Nanobody variants against a Streptomyces DUF5133 protein

The target is a DUF5133 domain-containing protein from Streptomyces.

Target sequence: MLMPNETVITDVLRSYRVQESRMLRDPSDPESRARFQDAAYTLCVLMGRRTPLEAARLAERHLAALRDREGHATTTGEDIVQEPARS

Starting nanobody, numbered sequentially along the chain: EVQLVESGGGLVQPGGSLRLSCAASGFDFSFYIMSWVRQAPGKGLEWVATILANTGITYYVDSVKGRFTISRDNAKKSLYLQMNSLRAEDTAVYYCARMPGVKLAGLDASAFDHRGQGTLVTVSS

Computed backbone of the complex, before any changes:
Amino acid sequence: MLMPNETVITDVLRSYRVQESRMLRDPSDPESRARFQDAAYTLCVLMGRRTPLEAARLAERHLAALRDREGHATTTGEDIVQEPARS
Amino acid sequence: EVQLVESGGGLVQPGGSLRLSCAASGFDFSFYIMSWVRQAPGKGLEWVATILANTGITYYVDSVKGRFTISRDNAKKSLYLQMNSLRAEDTAVYYCARMPGVKLAGLDASAFDHRGQGTLVTVSS
């Protein structure tokens, strides 16, 4: 039940990117840095990686793979028609 | 400069309890994710628990879940570890550790950029 799904990964990765952008805009603001650190740690825990860069890369690969699988699933109806229709 | 001073260790029987404290100075404590790590005799460092800076969400290694509680008091610049139901395998030097500040490379460099001198917890029957 607690396995991360695509929606959770998307939300956590988006939050990480948003907080990174805010922190980079004002790097001297300690609250922005704290928010980014929290988001980075959460992403690491979610993806099972020790660094946020590795965690972000894994999250992006996972979401990209799901998009490709959904694209192939979208054409499944055509495959079904082709294979049985040969008969 | 950044200083972390652990205290509260001691000798305790199995099943007993201890509360560790860590006094922080030289940095804005409330803005940093803080952790406890430990080192058993002859072993490497083991992560024990983490508490987030902004949300206060906590995480624990499986072996201590339900027995240990990490907490912080930002007004006192202090980090705590309440340890209950102690076991012999909990024997270690316990260190208060600060997560690195965020930089393009620094967040990845190591889990922790500063730690104290440690406090010894011995669990022995």
């Amino acid at each position: 039940m607690l396995m991360p799904n695509e929606t959770v990964i998307t939300d956590v990765l988006r939050s990480y990117r948003v907080q990174e952008s805010r922190m980079l805009r004002d790097p001297s603001d300690p609250e922005s840095r704290a928010r980014f650190q929290d988001a980075a740690y959460t992403l690491c825990v979610l993806m099972g990686r020790r660094t946020p860069l590795e965690a972000a890369r894994l999250a992006e690969r996972h979401l990209a793979a799901l998009r490709d699988r959904e694209g192939h699933a979208t054409t499944t109806g055509e495959d079904i028609v082709q294979e049985p229709a040969r008969s | 400069e950044v200083q972390l001073v652990e205290s509260g260790g001691g000798l305790v029987q199995p099943g007993g309890s201890l509360r560790l404290s860590c006094a922080a100075s030289g940095f804005d404590f409330s803005f940093y994710i803080m952790s406890w790590v430990r080192q058993a005799p002859g072993k490497g460092l083991e992560w024990v628990a983490t508490i987030l800076a902004n949300t206060g969400i906590t995480y624990y290694v499986d072996s201590v879940k339900g027995r240990f509680t990490i907490s912080r008091d930002n007004a006192k610049k202090s980090l705590y570890l309440q340890m209950n139901s102690l076991r012999a395998e909990d024997t270690a030097v316990y260190y208060c550790a600060r997560m690195p500040g965020v930089k393009l490379a620094g967040l990845d460099a190591s889990a922790f950029d500063h730690r104290g001198q440690g406090t010894l917890v011995t669990v022995s029957s």

Every structure and binding outcome here comes from computational prediction, not measurement.

According to the prediction, asparagine in place of Tyr59, in the nanobody's CDR2, makes the binder far worse at holding the target. The tyrosine lies against the target's Tyr41 and Val45, whereas the mutant cannot be placed reliably. A short polar amide is probably a poor substitute for a ring on this largely hydrophobic patch. The starting design remains the incumbent, the best design so far.

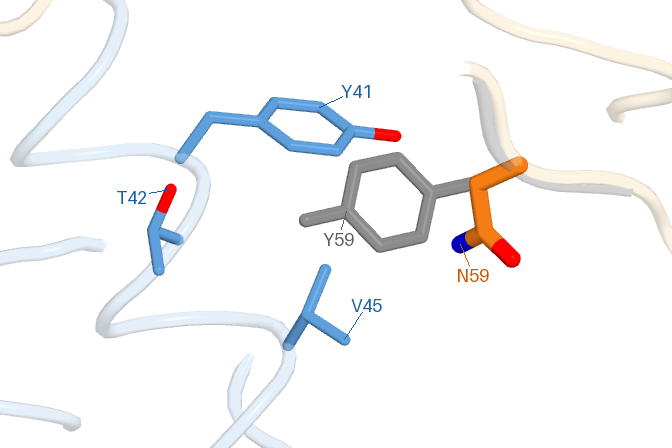
Asparagine (orange) in place of binder Tyr59 (gray), overlaid on the earlier pose, with target Tyr41, Thr42 and Val45 in blue. In every panel, a dashed line is a polar contact in that particular model; some don't hold up in repeat predictions, and the text doesn't count them.

With tryptophan in place of Val102, in CDR3, the mutant is expected to roughly match the incumbent. Valine touches the target's Phe36 and Gln37. The indole reaches target Met23 instead, and binder Gly101 gains a backbone hydrogen bond to Gln37. It looks like an even trade, and valine stays.

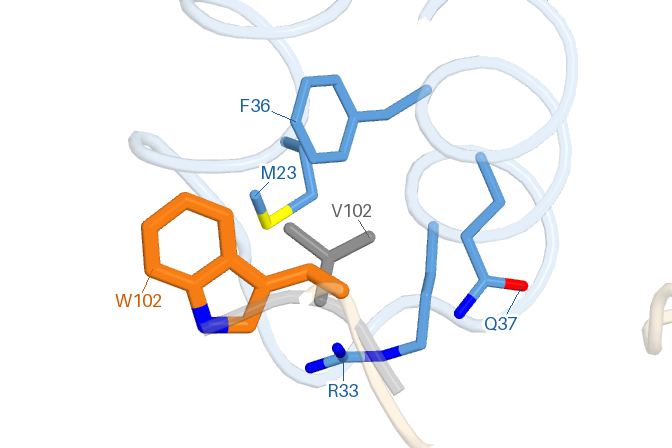
Tryptophan in place of binder Val102, with target Met23, Arg33, Phe36 and Gln37.

Tryptophan in place of Phe31, in CDR1, is predicted to reduce affinity. Phenylalanine rests on the target's helical residues Pro30, Glu31 and Ala34. The larger indole may not fit there, though the mutant's pose is too uncertain to tell. Phe31 is kept.

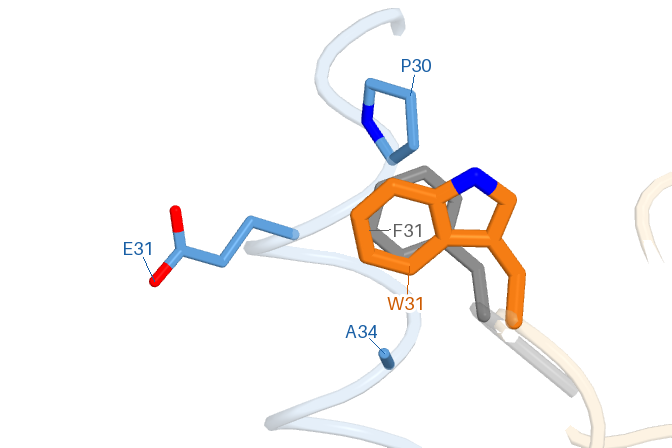
Tryptophan in place of binder Phe31, with target Pro30, Glu31 and Ala34.

Modelled binding with phenylalanine in place of Thr50, in CDR2, worsens sharply. Threonine both touches the target's Tyr41 and hydrogen bonds to it, and the mutant has no dependable pose. Phenylalanine removes the hydroxyl and adds considerable bulk, either of which could be responsible. The incumbent stands.

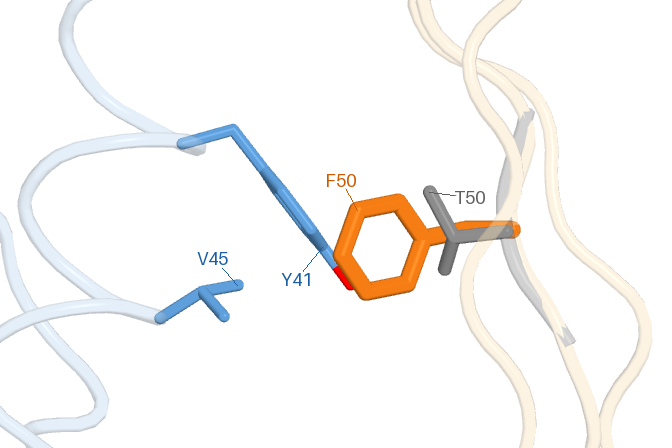
Phenylalanine in place of binder Thr50, overlaid on the earlier pose, with target Tyr41 and Val45.

Threonine in place of the binder's Tyr59 leaves it, by the prediction, far less able to hold the target. Again no trustworthy arrangement replaces the tyrosine's contacts with target Tyr41 and Val45. Two small polar residues now give the same result, which suggests that the ring's reach and surface matter and that a hydroxyl alone is not enough. Tyrosine stays.

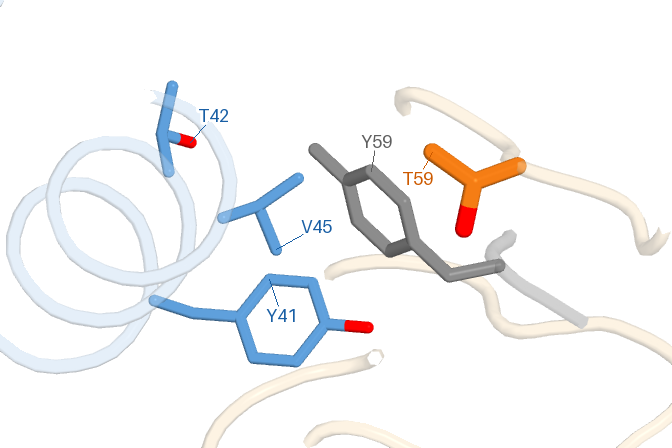
Threonine in place of binder Tyr59, with target Tyr41, Thr42 and Val45.

If serine goes in place of Ala53, in CDR2, mutant and incumbent are predicted to bind about equally. Serine keeps alanine's backbone hydrogen bond to the target's Asp38 and adds one from its side chain. The new bond may only repay the cost of taking the hydroxyl out of water, and the mutation is not carried forward.

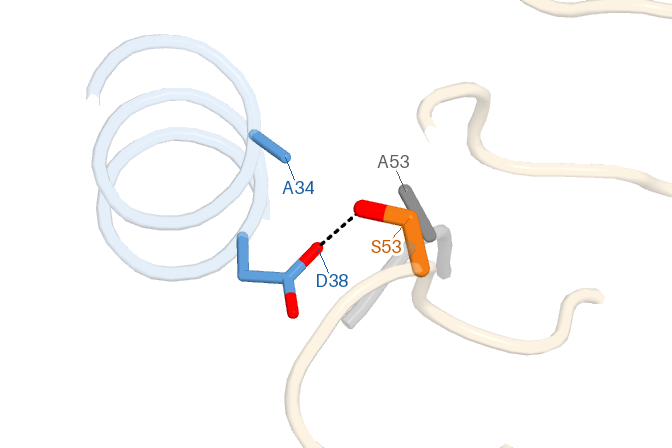
Serine in place of binder Ala53, with target Ala34 and Asp38.

Phenylalanine in place of Asn54, also in CDR2, is computed to enhance affinity. Asparagine lies against the target's Arg35 and hydrogen bonds through its backbone to Asp38. Phenylalanine preserves both interactions and extends to target Glu31. Charged side chains have aliphatic stems that a ring can cover, which plausibly explains the gain. This mutant becomes the incumbent.

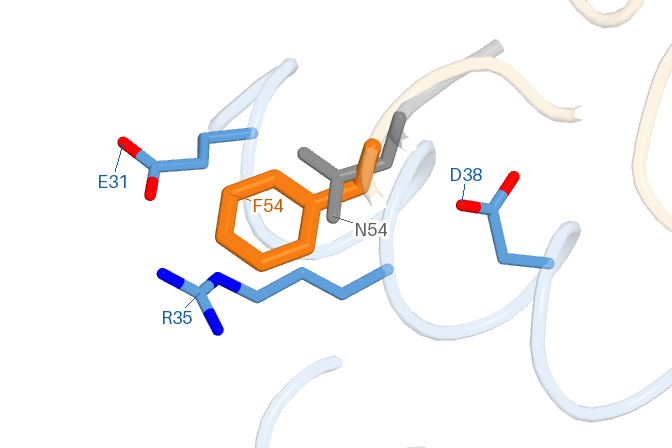
Phenylalanine in place of binder Asn54, with target Glu31, Arg35 and Asp38.

With arginine in place of that Phe54, predicted binding improves. Arginine retains the contacts with the target's Glu31 and Arg35 and the backbone bond to Asp38, while adding contact with Ala34 and a salt bridge to Glu31. It also brings a positive charge close to Arg35, but the new interactions apparently outweigh any repulsion. Arg54 is carried forward.

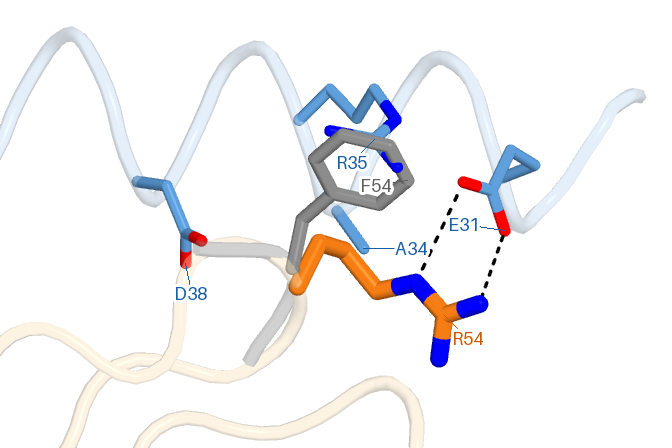
Arginine in place of binder Phe54, with target Glu31, Ala34, Arg35 and Asp38.

The prediction for tyrosine in place of the binder's Ala53 is a much weaker hold on the target. Alanine sits close enough for its backbone to bond to target Asp38, and with tyrosine no convincing complex emerges. Since serine is tolerated here, I suspect there is too little room against the helix for a ring. Alanine remains.

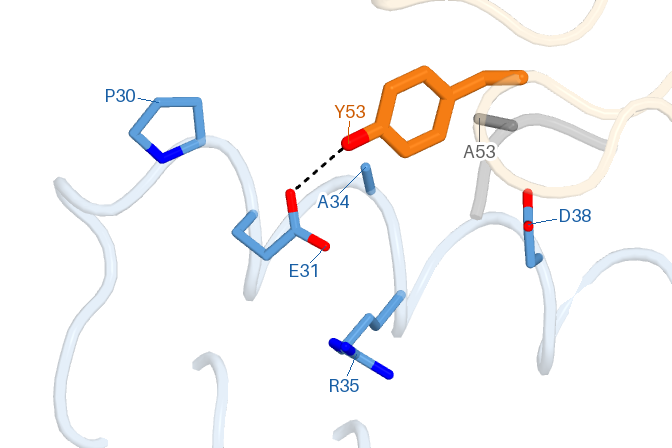
Tyrosine in place of binder Ala53, with target Pro30, Glu31, Ala34, Arg35 and Asp38.

Put serine in place of Leu52, in CDR2, and the incumbent is expected to remain by far the better binder. Leucine lies across the target's Asp38 and Tyr41. Serine hydrogen bonds to Asp38 but loses Tyr41, and the nanobody adopts a different pose. Leucine's hydrophobic bulk seems to help set the orientation in a way that a polar bond cannot.

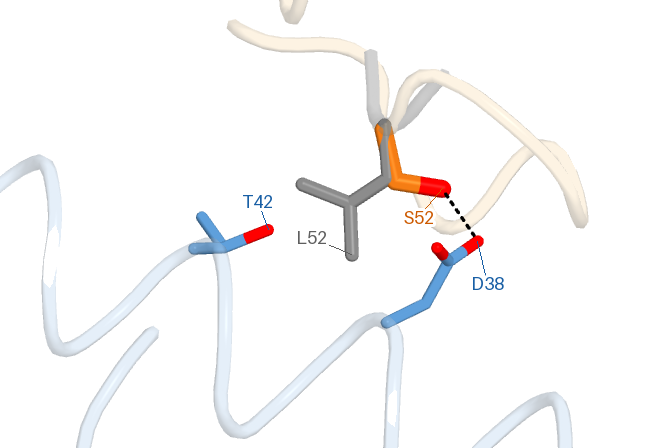
Serine in place of binder Leu52, with the old binder overlaid on the new pose beside target Asp38 and Thr42.

Phenylalanine in place of Ala109, in CDR3, comes out of the computation as affinity-enhancing. In the incumbent, alanine touches the target's Tyr41 and shares a backbone-to-backbone hydrogen bond with Arg50. Phenylalanine keeps both and also reaches target Ala40 and Cys44. The pose shifts: binder Phe31 and Val102 gain backbone hydrogen bonds to target Gln37, binder Leu107 meets target Phe36, and binder Met99 leaves Tyr41. The ring probably fills hydrophobic space that alanine leaves open, though the rearrangement may contribute too. The new incumbent carries Arg54 and Phe109.

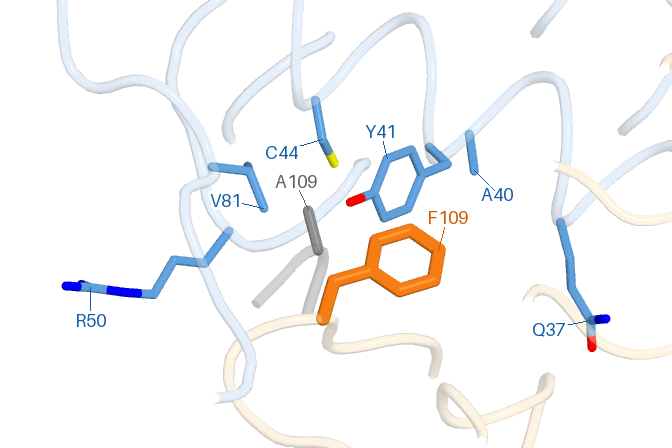
Phenylalanine in place of binder Ala109, with the old binder overlaid on the new pose beside target Ala40, Tyr41, Cys44 and Arg50.

With asparagine back in place of the binder's Arg54, modelled binding worsens. The contact with target Arg35 and the backbone bond to Asp38 survive, but the Glu31 salt bridge and the Ala34 contact go. Next door, binder Thr55 also loses its side-chain hydrogen bond to Asp38. Arginine thus appears to matter even with Phe109 present, and it is retained.

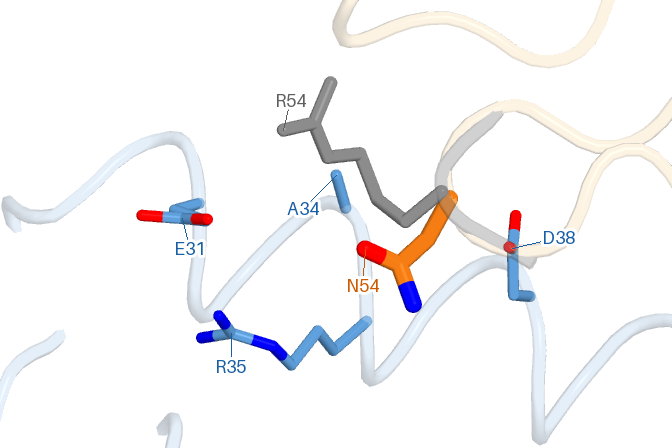
Asparagine in place of binder Arg54, with target Glu31, Ala34, Arg35 and Asp38.

According to the prediction, tyrosine in place of Arg54 loosens the binder's hold. Tyrosine lies against the target's Glu31 and Arg35, hydrogen bonds to Arg35 and keeps the backbone bond to Asp38, while binder Phe109 picks up target Pro52. These gains do not seem to make up for the lost salt bridge and Ala34 contact. As with phenylalanine, a neutral ring ranks below arginine, so the incumbent is unchanged.

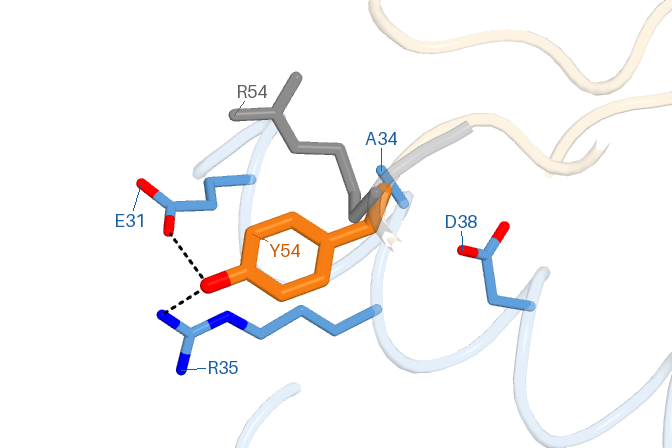
Tyrosine in place of binder Arg54, with target Glu31, Ala34, Arg35 and Asp38.

If lysine goes in place of the nanobody's Ala53, the incumbent stays far ahead in predicted binding. A positive charge might seem suited to a residue whose backbone bonds to target Asp38, yet the mutant finds no well-defined position on the target. Taken with serine and tyrosine, this points to a size limit that complementary charge does not overcome.

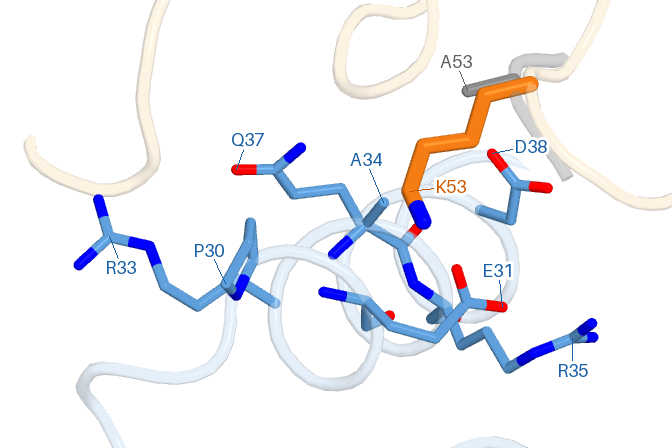
Lysine in place of binder Ala53, overlaid on the earlier pose, with target residues including Glu31, Ala34, Gln37 and Asp38.

Tyrosine in place of Thr55, in CDR2, is computed to reduce affinity greatly. Threonine hydrogen bonds to the target's Asp38 through both backbone and side chain. Tyrosine gives up those bonds and lies against target Thr42. The pose shifts, taking binder Leu107 off target Phe36 and moving the charge of binder Arg54 away from target Arg35. Any relief from repulsion is probably small beside the lost bonds to Asp38. Threonine is kept.

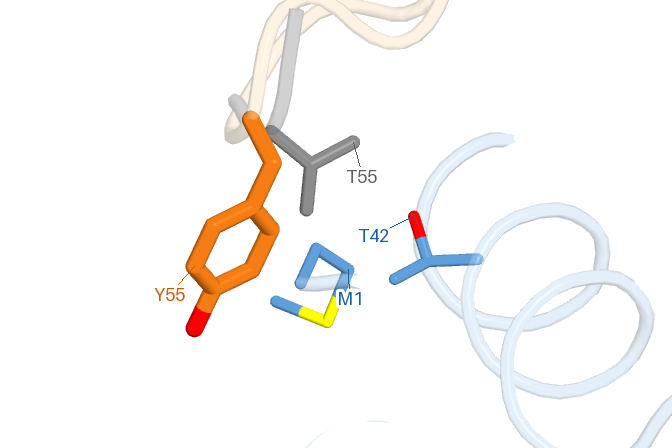
Tyrosine in place of binder Thr55, with the old binder overlaid on the new pose beside target Met1 and Thr42.

Predicted binding with glycine in place of Ser110, in CDR3, holds about level. Serine rests against the target's Arg50, which glycine only grazes. Binder Asp108 gains a salt bridge to that arginine, while binder Leu107 loses target Phe36. The changes may simply cancel, and the incumbent keeps its serine.

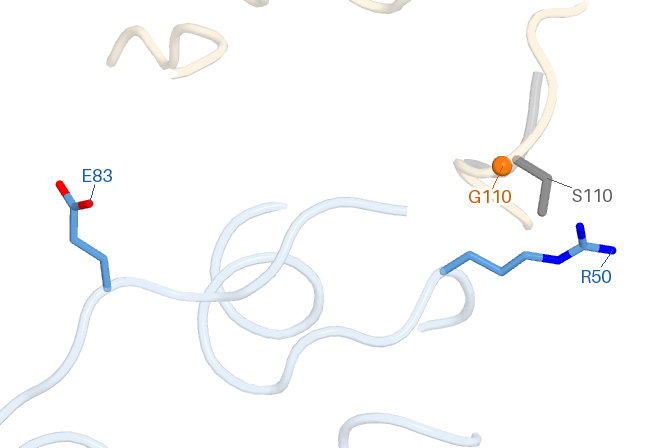
Glycine in place of binder Ser110, with target Arg50 and Glu83.

Phenylalanine in place of Thr50, now alongside Arg54 and Phe109, is predicted to make the binder far worse at holding the target. The ring touches target Tyr41 but lacks threonine's hydrogen bond, and the pose shifts. Binder Met99 and Val102 gain contact with Tyr41, and Val102 also meets target Ala40. Against that, binder Tyr59 comes off Tyr41, binder Phe31 loses its backbone bond to target Gln37, and binder Leu107 leaves target Phe36. The large penalty in both backgrounds suggests a need for a small hydrogen-bonding residue here, and Thr50 stays.

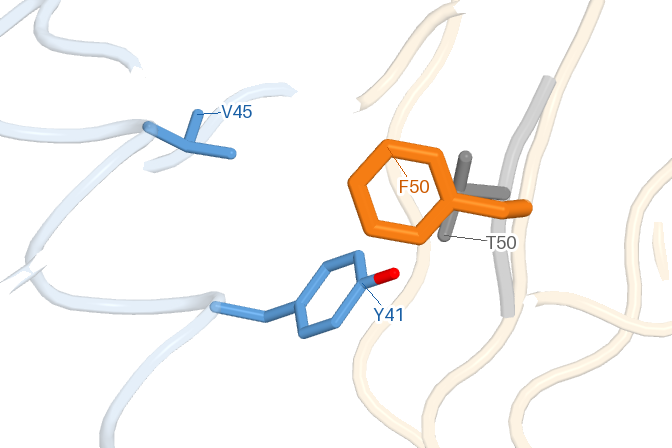
Phenylalanine in place of binder Thr50, with target Tyr41 and Val45.

The best design of the series has arginine in place of Asn54 and phenylalanine in place of Ala109. Its interface is confidently modelled, and it is predicted to bind far better than the starting nanobody.

Final sequence: EVQLVESGGGLVQPGGSLRLSCAASGFDFSFYIMSWVRQAPGKGLEWVATILARTGITYYVDSVKGRFTISRDNAKKSLYLQMNSLRAEDTAVYYCARMPGVKLAGLDFSAFDHRGQGTLVTVSS

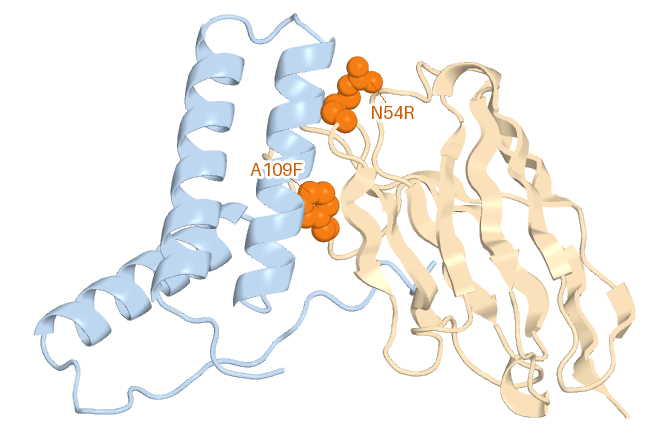
The final complex, with the target in pale blue, the binder in pale orange, and the changed side chains, Arg54 and Phe109, as orange spheres.

The predictions favor a binder that surrounds the target's Tyr41 with hydrophobic side chains and supplies Asp38 with hydrogen bonds. Around Tyr41, that means an aliphatic Leu52, an aromatic Tyr59 and a compact, hydrogen-bonding Thr50 on the binder, with Phe109 extending the coverage to target Ala40 and Cys44. At Asp38, it means the backbone of binder residues 53 to 55, with a small alanine or serine at 53 and threonine at 55. Of the residues tried at 54, arginine does best, probably because it pairs with target Glu31. At binder position 31, phenylalanine is preferred to tryptophan.

The binder's positions 102 and 110 each accept the one substitution tried, without benefit. Its Ile33, Trp47, Leu107, Asp108 and Phe112 also touch the target, but their preferences are untested. The predictions argue against bulky side chains at 50, 53 and 55, and against small polar ones at 52 and 59. An added hydrogen bond is not enough on its own here: the mutations that improve predicted binding keep the residue's existing contacts and reach further across the target.